Designing a minibinder against a PF04343 family protein

The target is a PF04343 family protein from Actinomycetota, and this sequence may be just one domain of it: MLKRVYEDPSPDDGYRVLVDRLWPRGVRKDELDYDEWAKDVAPSADLRRAWHHGEITDSAFRQEYAAQLDGNPSVAALAERARRGRVTLLFAAKDTARSHAHVLKAAIEASGATTAV

Its site combines loops and helices and is rich in basic and aromatic side chains. The binder is a helical protein of 93 residues, and it starts as: MSVEELARRIEELLDRLERAVERGASKAEKLRLLRRAVRVLARLGVRDGEAADYYFEEAWELVQEYAELIGDEDNLLNEVAEMMREEAEAAAQ

All structures and binding effects here are predicted by computation, not measured in a laboratory. Each variant is made from the best design so far, the working design, and compared with it. Replacements are always in the binder.

1. Binder Tyr54 hydrogen-bonds to the target's His53, Glu73 pairs with target Lys39, and Ala81 lies against the target loop from Gly26 to Arg28. How does Tyr54→Phe/Glu73→His/Ala81→Gln alter recognition of the target? Result: predicted recognition worsens, and the variant is dropped. No reliable bound arrangement emerges. Removing a hydroxyl, removing a charge or crowding the loop could each be responsible.

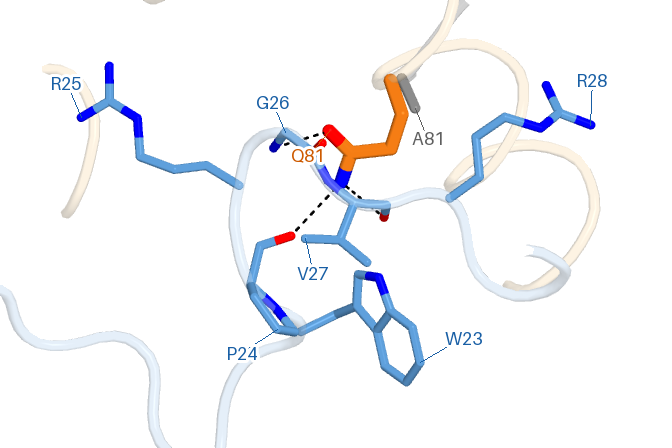
Ala81→Gln beside target Trp23 through Arg28, with the old side chain gray, the new one orange and the target's residues blue. Only one of the repeated predictions is pictured each time, with dashes for its possible hydrogen bonds; the text goes by what most predictions agree on, which may be fewer bonds.

2. Binder Glu57 forms a salt bridge with target Arg48 and both hydrogen-bonds to and rests on target His52. Could Glu57→Asp boost binding? Result: no, predicted binding stays about level, so Glu57 remains. The shorter acid pairs with target Arg25 instead, and binder Glu58 loses its hydrogen bond to target His53. The new pairing may offset the losses.

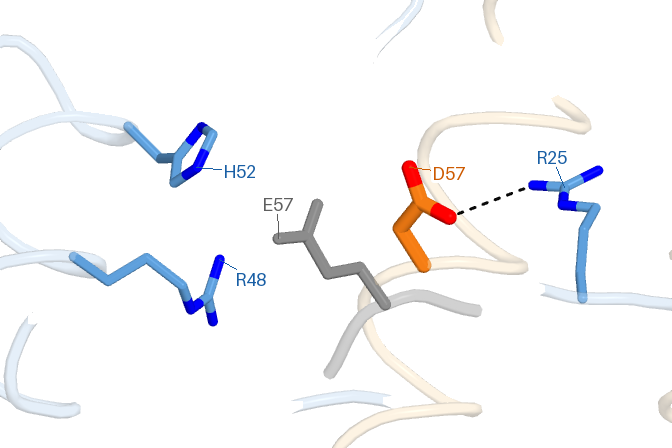
Glu57→Asp with target Arg25, Arg48 and His52.

3. Binder Asp53 and Glu82 pair with target Arg25 and Arg28 respectively, while Leu77 nestles against target Trp23, Lys29 and Trp37. How does Asp53→Asn/Leu77→Tyr/Glu82→Arg fare against the working design? Result: it is predicted to fare about equally and is not adopted. Asn53 hydrogen-bonds to Arg25, Tyr77 keeps the leucine's partners, and Arg82 finds no lasting contact. Binder Glu57 also loses its bridge to target Arg48. These salt bridges may be dispensable, or the tyrosine may compensate.

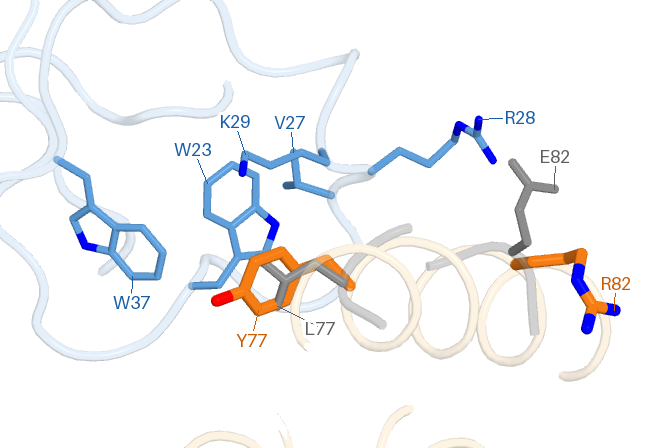
Leu77→Tyr/Glu82→Arg with target Trp23, Arg28, Lys29 and Trp37.

4. Binder Asp53 and Glu73 pair with target Arg25 and Lys39, and Gln64 hydrogen-bonds to the backbone of target Trp23. What does Asp53→Tyr/Gln64→Phe/Glu73→His do to recognition? Result: recognition is computed to worsen, and the working design stands. The variant cannot be placed on the target with confidence. It removes two acids from a basic site, and phenylalanine cannot make glutamine's hydrogen bond, so there are several plausible causes.

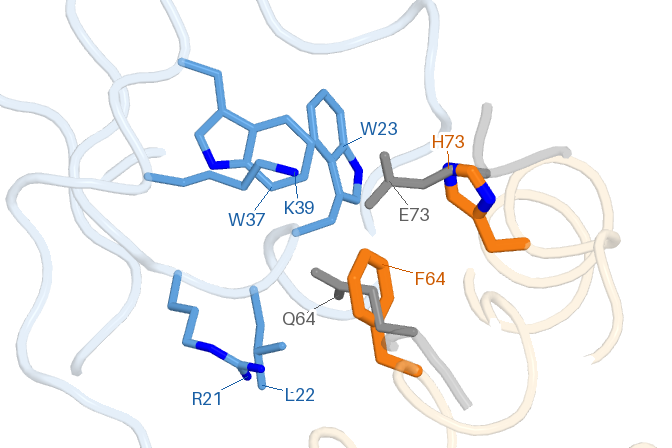
Gln64→Phe/Glu73→His with target Arg21, Leu22, Trp23, Trp37 and Lys39.

5. Binder Phe56 leans on target Arg25, Glu61 touches target Leu22 and bridges Arg48 and Arg49, and Leu77 meets target Trp23, Lys29 and Trp37. Could Phe56→Tyr/Glu61→Asp/Leu77→Phe strengthen binding? Result: yes, predicted binding improves, and all three are carried forward. Each new residue keeps its predecessor's partners. Binder Met84 now reaches target Arg25, while Glu57 loses its bridge to target Arg48. A snugger fit may explain the gain, but no one replacement can claim it.

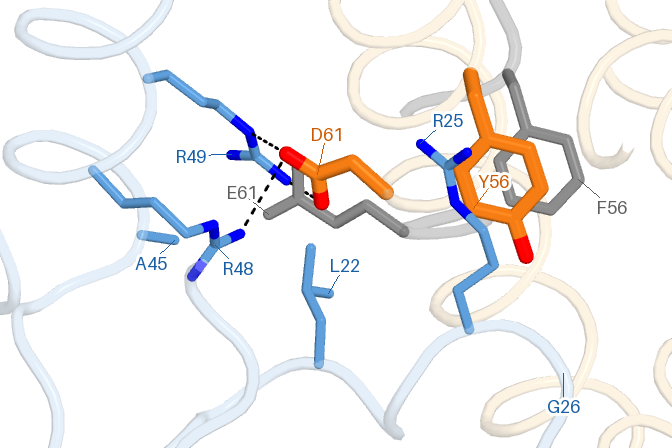
Glu61→Asp/Phe56→Tyr with target Leu22, Arg25, Arg48 and Arg49.

6. Binder Gly45, in the second helix, hydrogen-bonds through its backbone to target Arg25. Glu68 pairs with target Lys39, and Asn78 hydrogen-bonds to the backbone of target Lys29. How does Gly45→Trp/Glu68→Tyr/Asn78→Glu fare? Result: it fares far worse in the prediction and is discarded. No dependable complex is found. Tryptophan may crowd a spot that glycine leaves open, and the other replacements remove an acid and an amide from their partners.

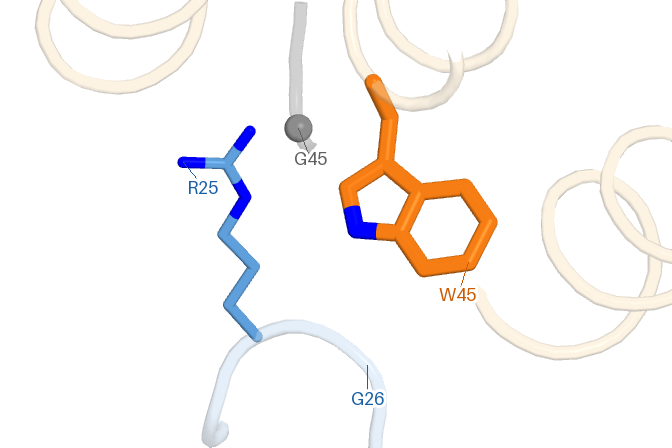
Gly45→Trp with target Arg25 and Gly26.

7. Binder Glu68 still pairs with target Lys39. How does Glu68→Asp alone alter recognition? Result: predicted recognition worsens, so Glu68 stays. Asp68 has no persistent partner. Binder Asp61 gains a bridge to target Arg21, but Glu65 loses one to target Arg49, and contacts with target His52 fall away. Since the charge is unchanged, the likely lesson is reach: aspartate is one methylene shorter.

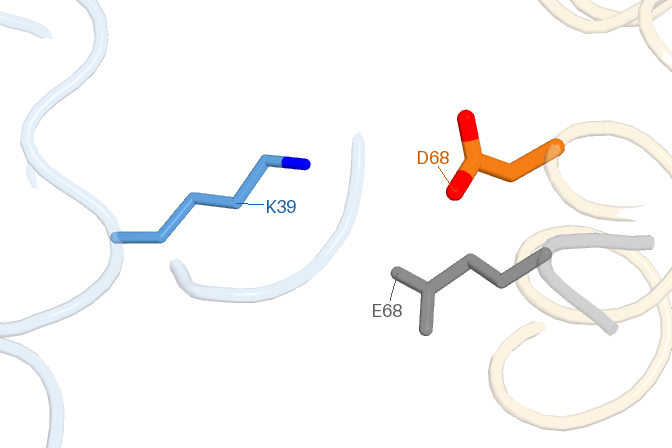
Glu68→Asp with target Lys39.

8. Binder Phe77 sits against target Trp23, Lys29 and Trp37, and Ala81 against target Gly26, Val27 and Arg28. Could Phe77→Ile/Ala81→Thr boost binding? Result: yes, binding is predicted to improve, and both join the working design. Ile77 keeps Trp23 and Lys29 but leaves Trp37. Thr81 retains the loop contacts and adds a hydrogen bond to the Val27 backbone. A small hydroxyl-bearing residue plausibly suits exposed backbone, though the isoleucine may contribute too.

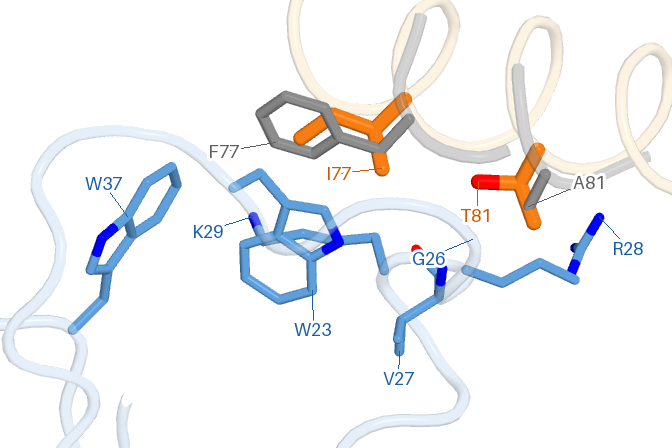
Phe77→Ile/Ala81→Thr with target Trp23, Gly26 through Lys29, and Trp37.

9. Binder Gly45 bonds to target Arg25, Gln64 to the backbone of target Arg21 and Trp23, and Asn78 to the backbone of target Lys29. How does Gly45→Tyr/Gln64→Phe/Asn78→Asp compare with the working design? Result: its predicted binding is far worse, and it is set aside. Its position on the target is uncertain. Amide side chains can donate hydrogen bonds to backbone, which phenylalanine and charged aspartate cannot, and the bulk at 45 may add to the trouble.

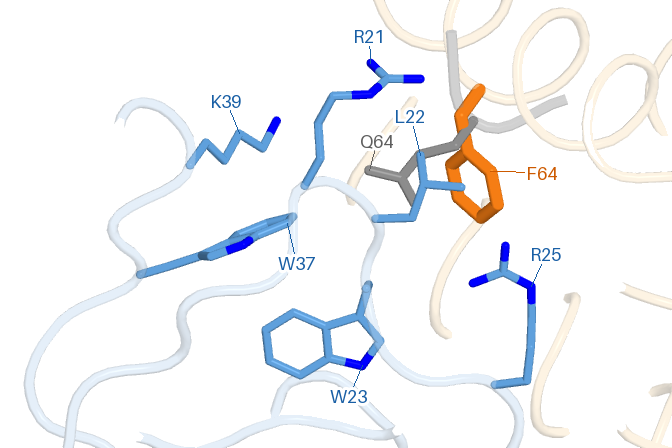
Gln64→Phe with target Arg21, Leu22, Trp23 and their neighbours.

10. Binder Glu82 forms a salt bridge with target Arg28. What does Glu82→Tyr do to recognition? Result: modelled recognition worsens, so Glu82 is retained. Tyr82 makes no lasting contact, and binder Asn78 also slips off Arg28. The acid probably helps hold that arginine in place. Variant 3 gave up the same bridge without a net cost, but its other replacements may have masked the loss.

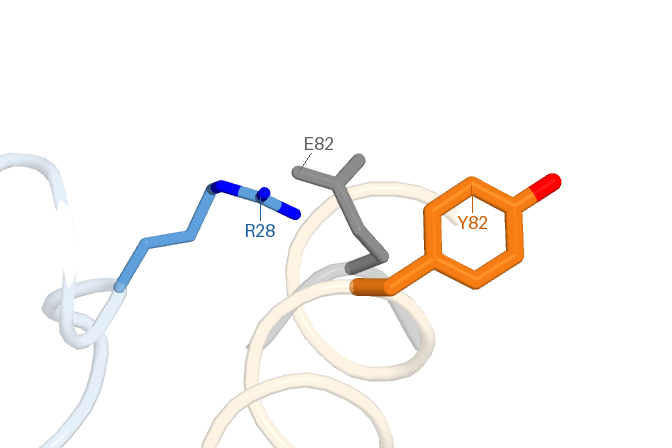
Glu82→Tyr with target Arg28.

11. Binder Glu57 rests on target His52, Asp61 bridges target Arg48 and Arg49, and Ile77 touches target Trp23 and Lys29. Could Glu57→Gln/Asp61→Trp/Ile77→Val tighten binding? Result: no, predicted binding falls sharply, and none is kept. Gln57 and Val77 preserve those contacts. Trp61 lies against target Arg21, Leu22, Ala45 and Arg48, but both of the aspartate's bridges vanish, as does the one from binder Glu65 to target Arg49. Added packing seems a poor substitute for charge here, though the tryptophan is not tested alone.

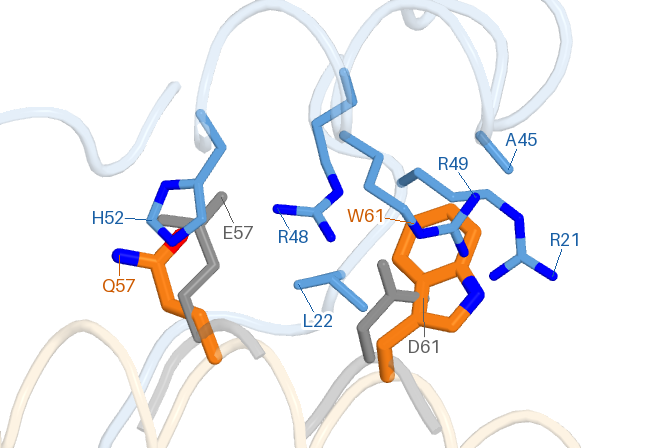
Asp61→Trp/Glu57→Gln with target Arg21, Leu22, Arg48, Arg49 and His52.

12. Binder Gly45 bonds to target Arg25, Glu68 now bridges target Arg21 and Lys39, and Glu73 touches target Trp37 and also pairs with Lys39. How does Gly45→Tyr/Glu68→Thr/Glu73→Phe fare? Result: it is computed to fare far worse, leaving the working design unchanged. Tyr45 presses on Arg25 without the backbone bond, Thr68 has no regular partner, and Phe73 lies against target Lys29 and Trp37. Lys39 thus loses both acids, a likely part of the cost.

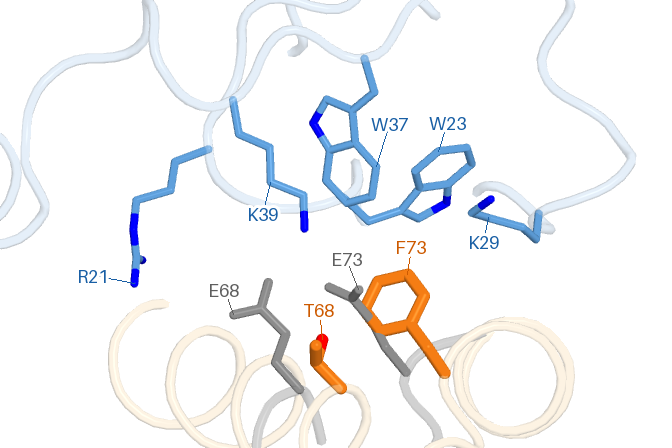
Glu73→Phe/Glu68→Thr with target Arg21, Lys29, Trp37 and Lys39.

13. Binder Glu57 touches target His52, Ile77 touches target Trp23 and Lys29, and Asn78 bonds to the Lys29 backbone. How does Glu57→His/Ile77→Phe/Asn78→His alter recognition? Result: predicted recognition worsens greatly, and the variant is dropped. No trustworthy bound structure is obtained. Phe77 served in an earlier working design, so suspicion falls more on the histidines, particularly as every variant that replaces Asn78 has fared badly.

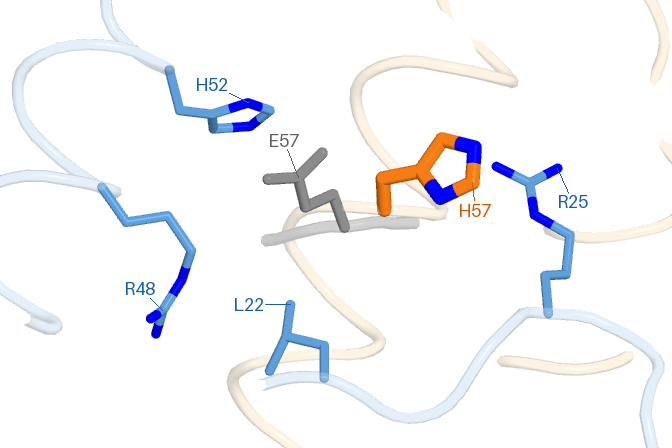
Glu57→His, laid onto the earlier design's pose, with target Leu22, Arg25, Arg48 and His52.

14. Binder Glu58 hydrogen-bonds to target His53, and Thr81 fits against the target loop, bonding to the Val27 backbone. Could Glu58→Leu/Thr81→Tyr boost binding? Result: no, a large drop is predicted, and neither is adopted. The model settles on no convincing complex. Leucine cannot make the bond to His53, and tyrosine may be too large for the loop, as glutamine may have been in variant 1.

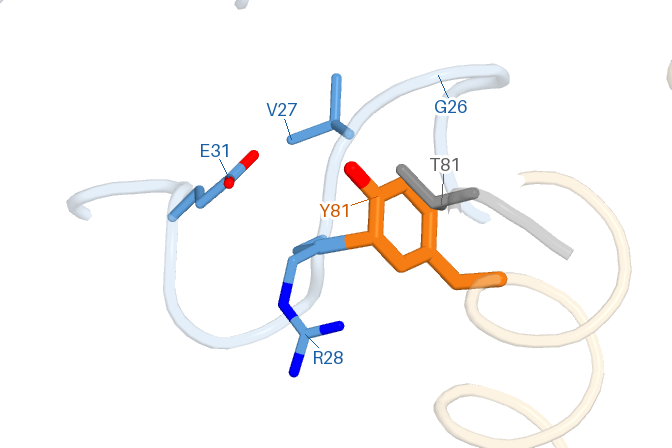
Thr81→Tyr with target Gly26, Val27, Arg28 and Glu31.

15. Binder Leu76, in the fourth helix, has no regular contact with the target. How does Leu76→Ile fare against the working design? Result: it is predicted to fare better and is carried forward. Ile76 makes no such contact either. Elsewhere, binder Glu57 gains a contact with target Leu22, and Arg85 stops leaning on target Arg28. The contacts do not explain the gain, which may reflect packing within the binder.

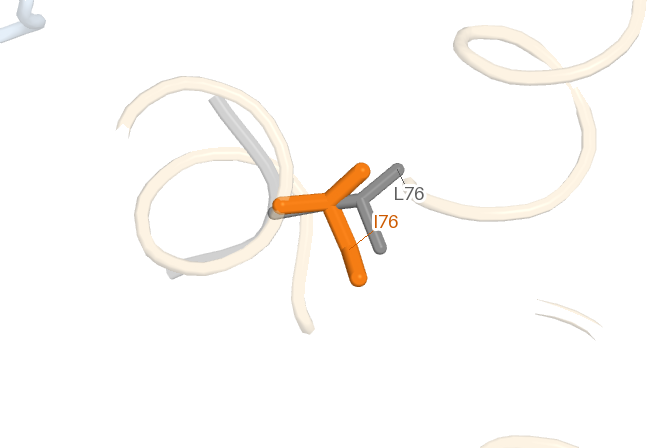
Leu76→Ile, with no target residue close enough to be drawn.

16. Binder Gln64 bonds to the backbone of target Arg21 and Trp23, Glu68 bridges target Arg21 and Lys39, and Asp74 pairs with target Lys29. What does Gln64→Met/Glu68→Lys/Asp74→Ser do to recognition? Result: recognition is predicted to worsen greatly, so all three are rejected. Met64 and Lys68 hold no steady partners, Ser74 only grazes Lys29, and binder Trp60 loses its bond to the target's Trp23 backbone. Lysine probably faces repulsion from the basic residues that glutamate attracted, on top of the lost polar contacts.

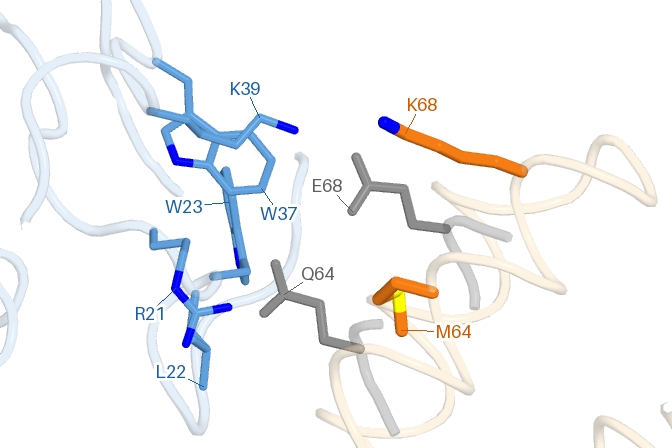
Gln64→Met/Glu68→Lys with target Arg21, Leu22, Trp23, Trp37 and Lys39.

17. Binder Glu57 now touches target Leu22 and His52 without forming a salt bridge, while Tyr66 and Asp72 have no regular target partners. Could Glu57→Tyr/Tyr66→Phe/Asp72→Glu strengthen binding? Result: yes, predicted binding improves, and all three are kept. Tyr57 lies against target Leu22, Arg48 and His52, while Phe66 and Glu72 still make no steady contact. Binder Tyr54 loses its packing against target His53. The broad ring may fill its space better than an unpaired acid, although indirect effects of the other two cannot be excluded.

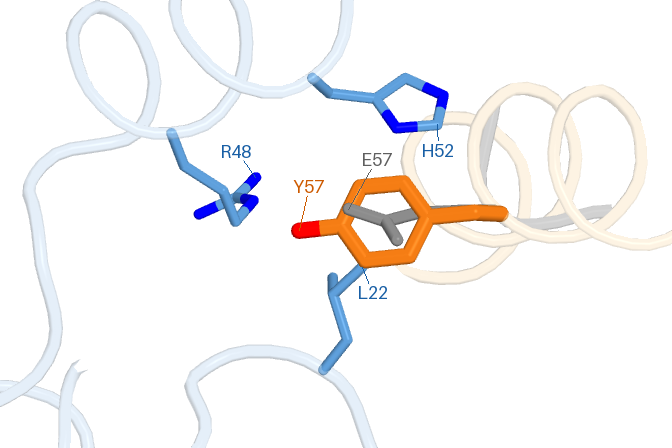
Glu57→Tyr with target Leu22, Arg48 and His52.

Variant 17 is the best design overall, with a confidently modelled interface and far better predicted binding than the start. It carries Phe56→Tyr/Glu57→Tyr/Glu61→Asp/Tyr66→Phe/Asp72→Glu/Leu76→Ile/Leu77→Ile/Ala81→Thr.

Its sequence is: MSVEELARRIEELLDRLERAVERGASKAEKLRLLRRAVRVLARLGVRDGEAADYYYYEAWDLVQEFAELIGEEDNIINEVTEMMREEAEAAAQ

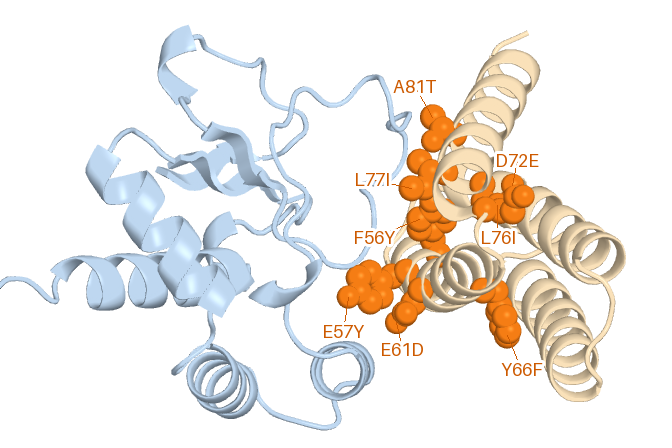
The whole final complex, with the target pale blue, the binder pale orange and side chains that differ from the start as orange spheres.

What, then, does this target want? The predictions favor a binder whose third and fourth helices present acids to its basic residues: position 61 to Arg48 and Arg49, 68 to Arg21 and Lys39, 73 to Lys39, 74 to Lys29, and 82 to Arg28. Single replacements support glutamate at 68, where length appears to matter, and at 82. The other preferences rest on grouped replacements or modelled contacts.

They also favor hydrogen bonds to the backbone of the target loop, from binder Trp60, Gln64, Asn78 and Thr81. For packing, they favor a hydrophobic residue such as isoleucine at binder position 77, against the target's two tryptophans, and tyrosines at 56 and 57, against target Arg25 and the Leu22, Arg48 and His52 patch respectively. Isoleucine at 76 seems to help indirectly.

The changes to avoid, as far as these predictions go, are bulk at binder positions 45 and 81, loss of the amides at 64 and 78, and uncharged or basic residues in place of the acids at 61, 68 and 73.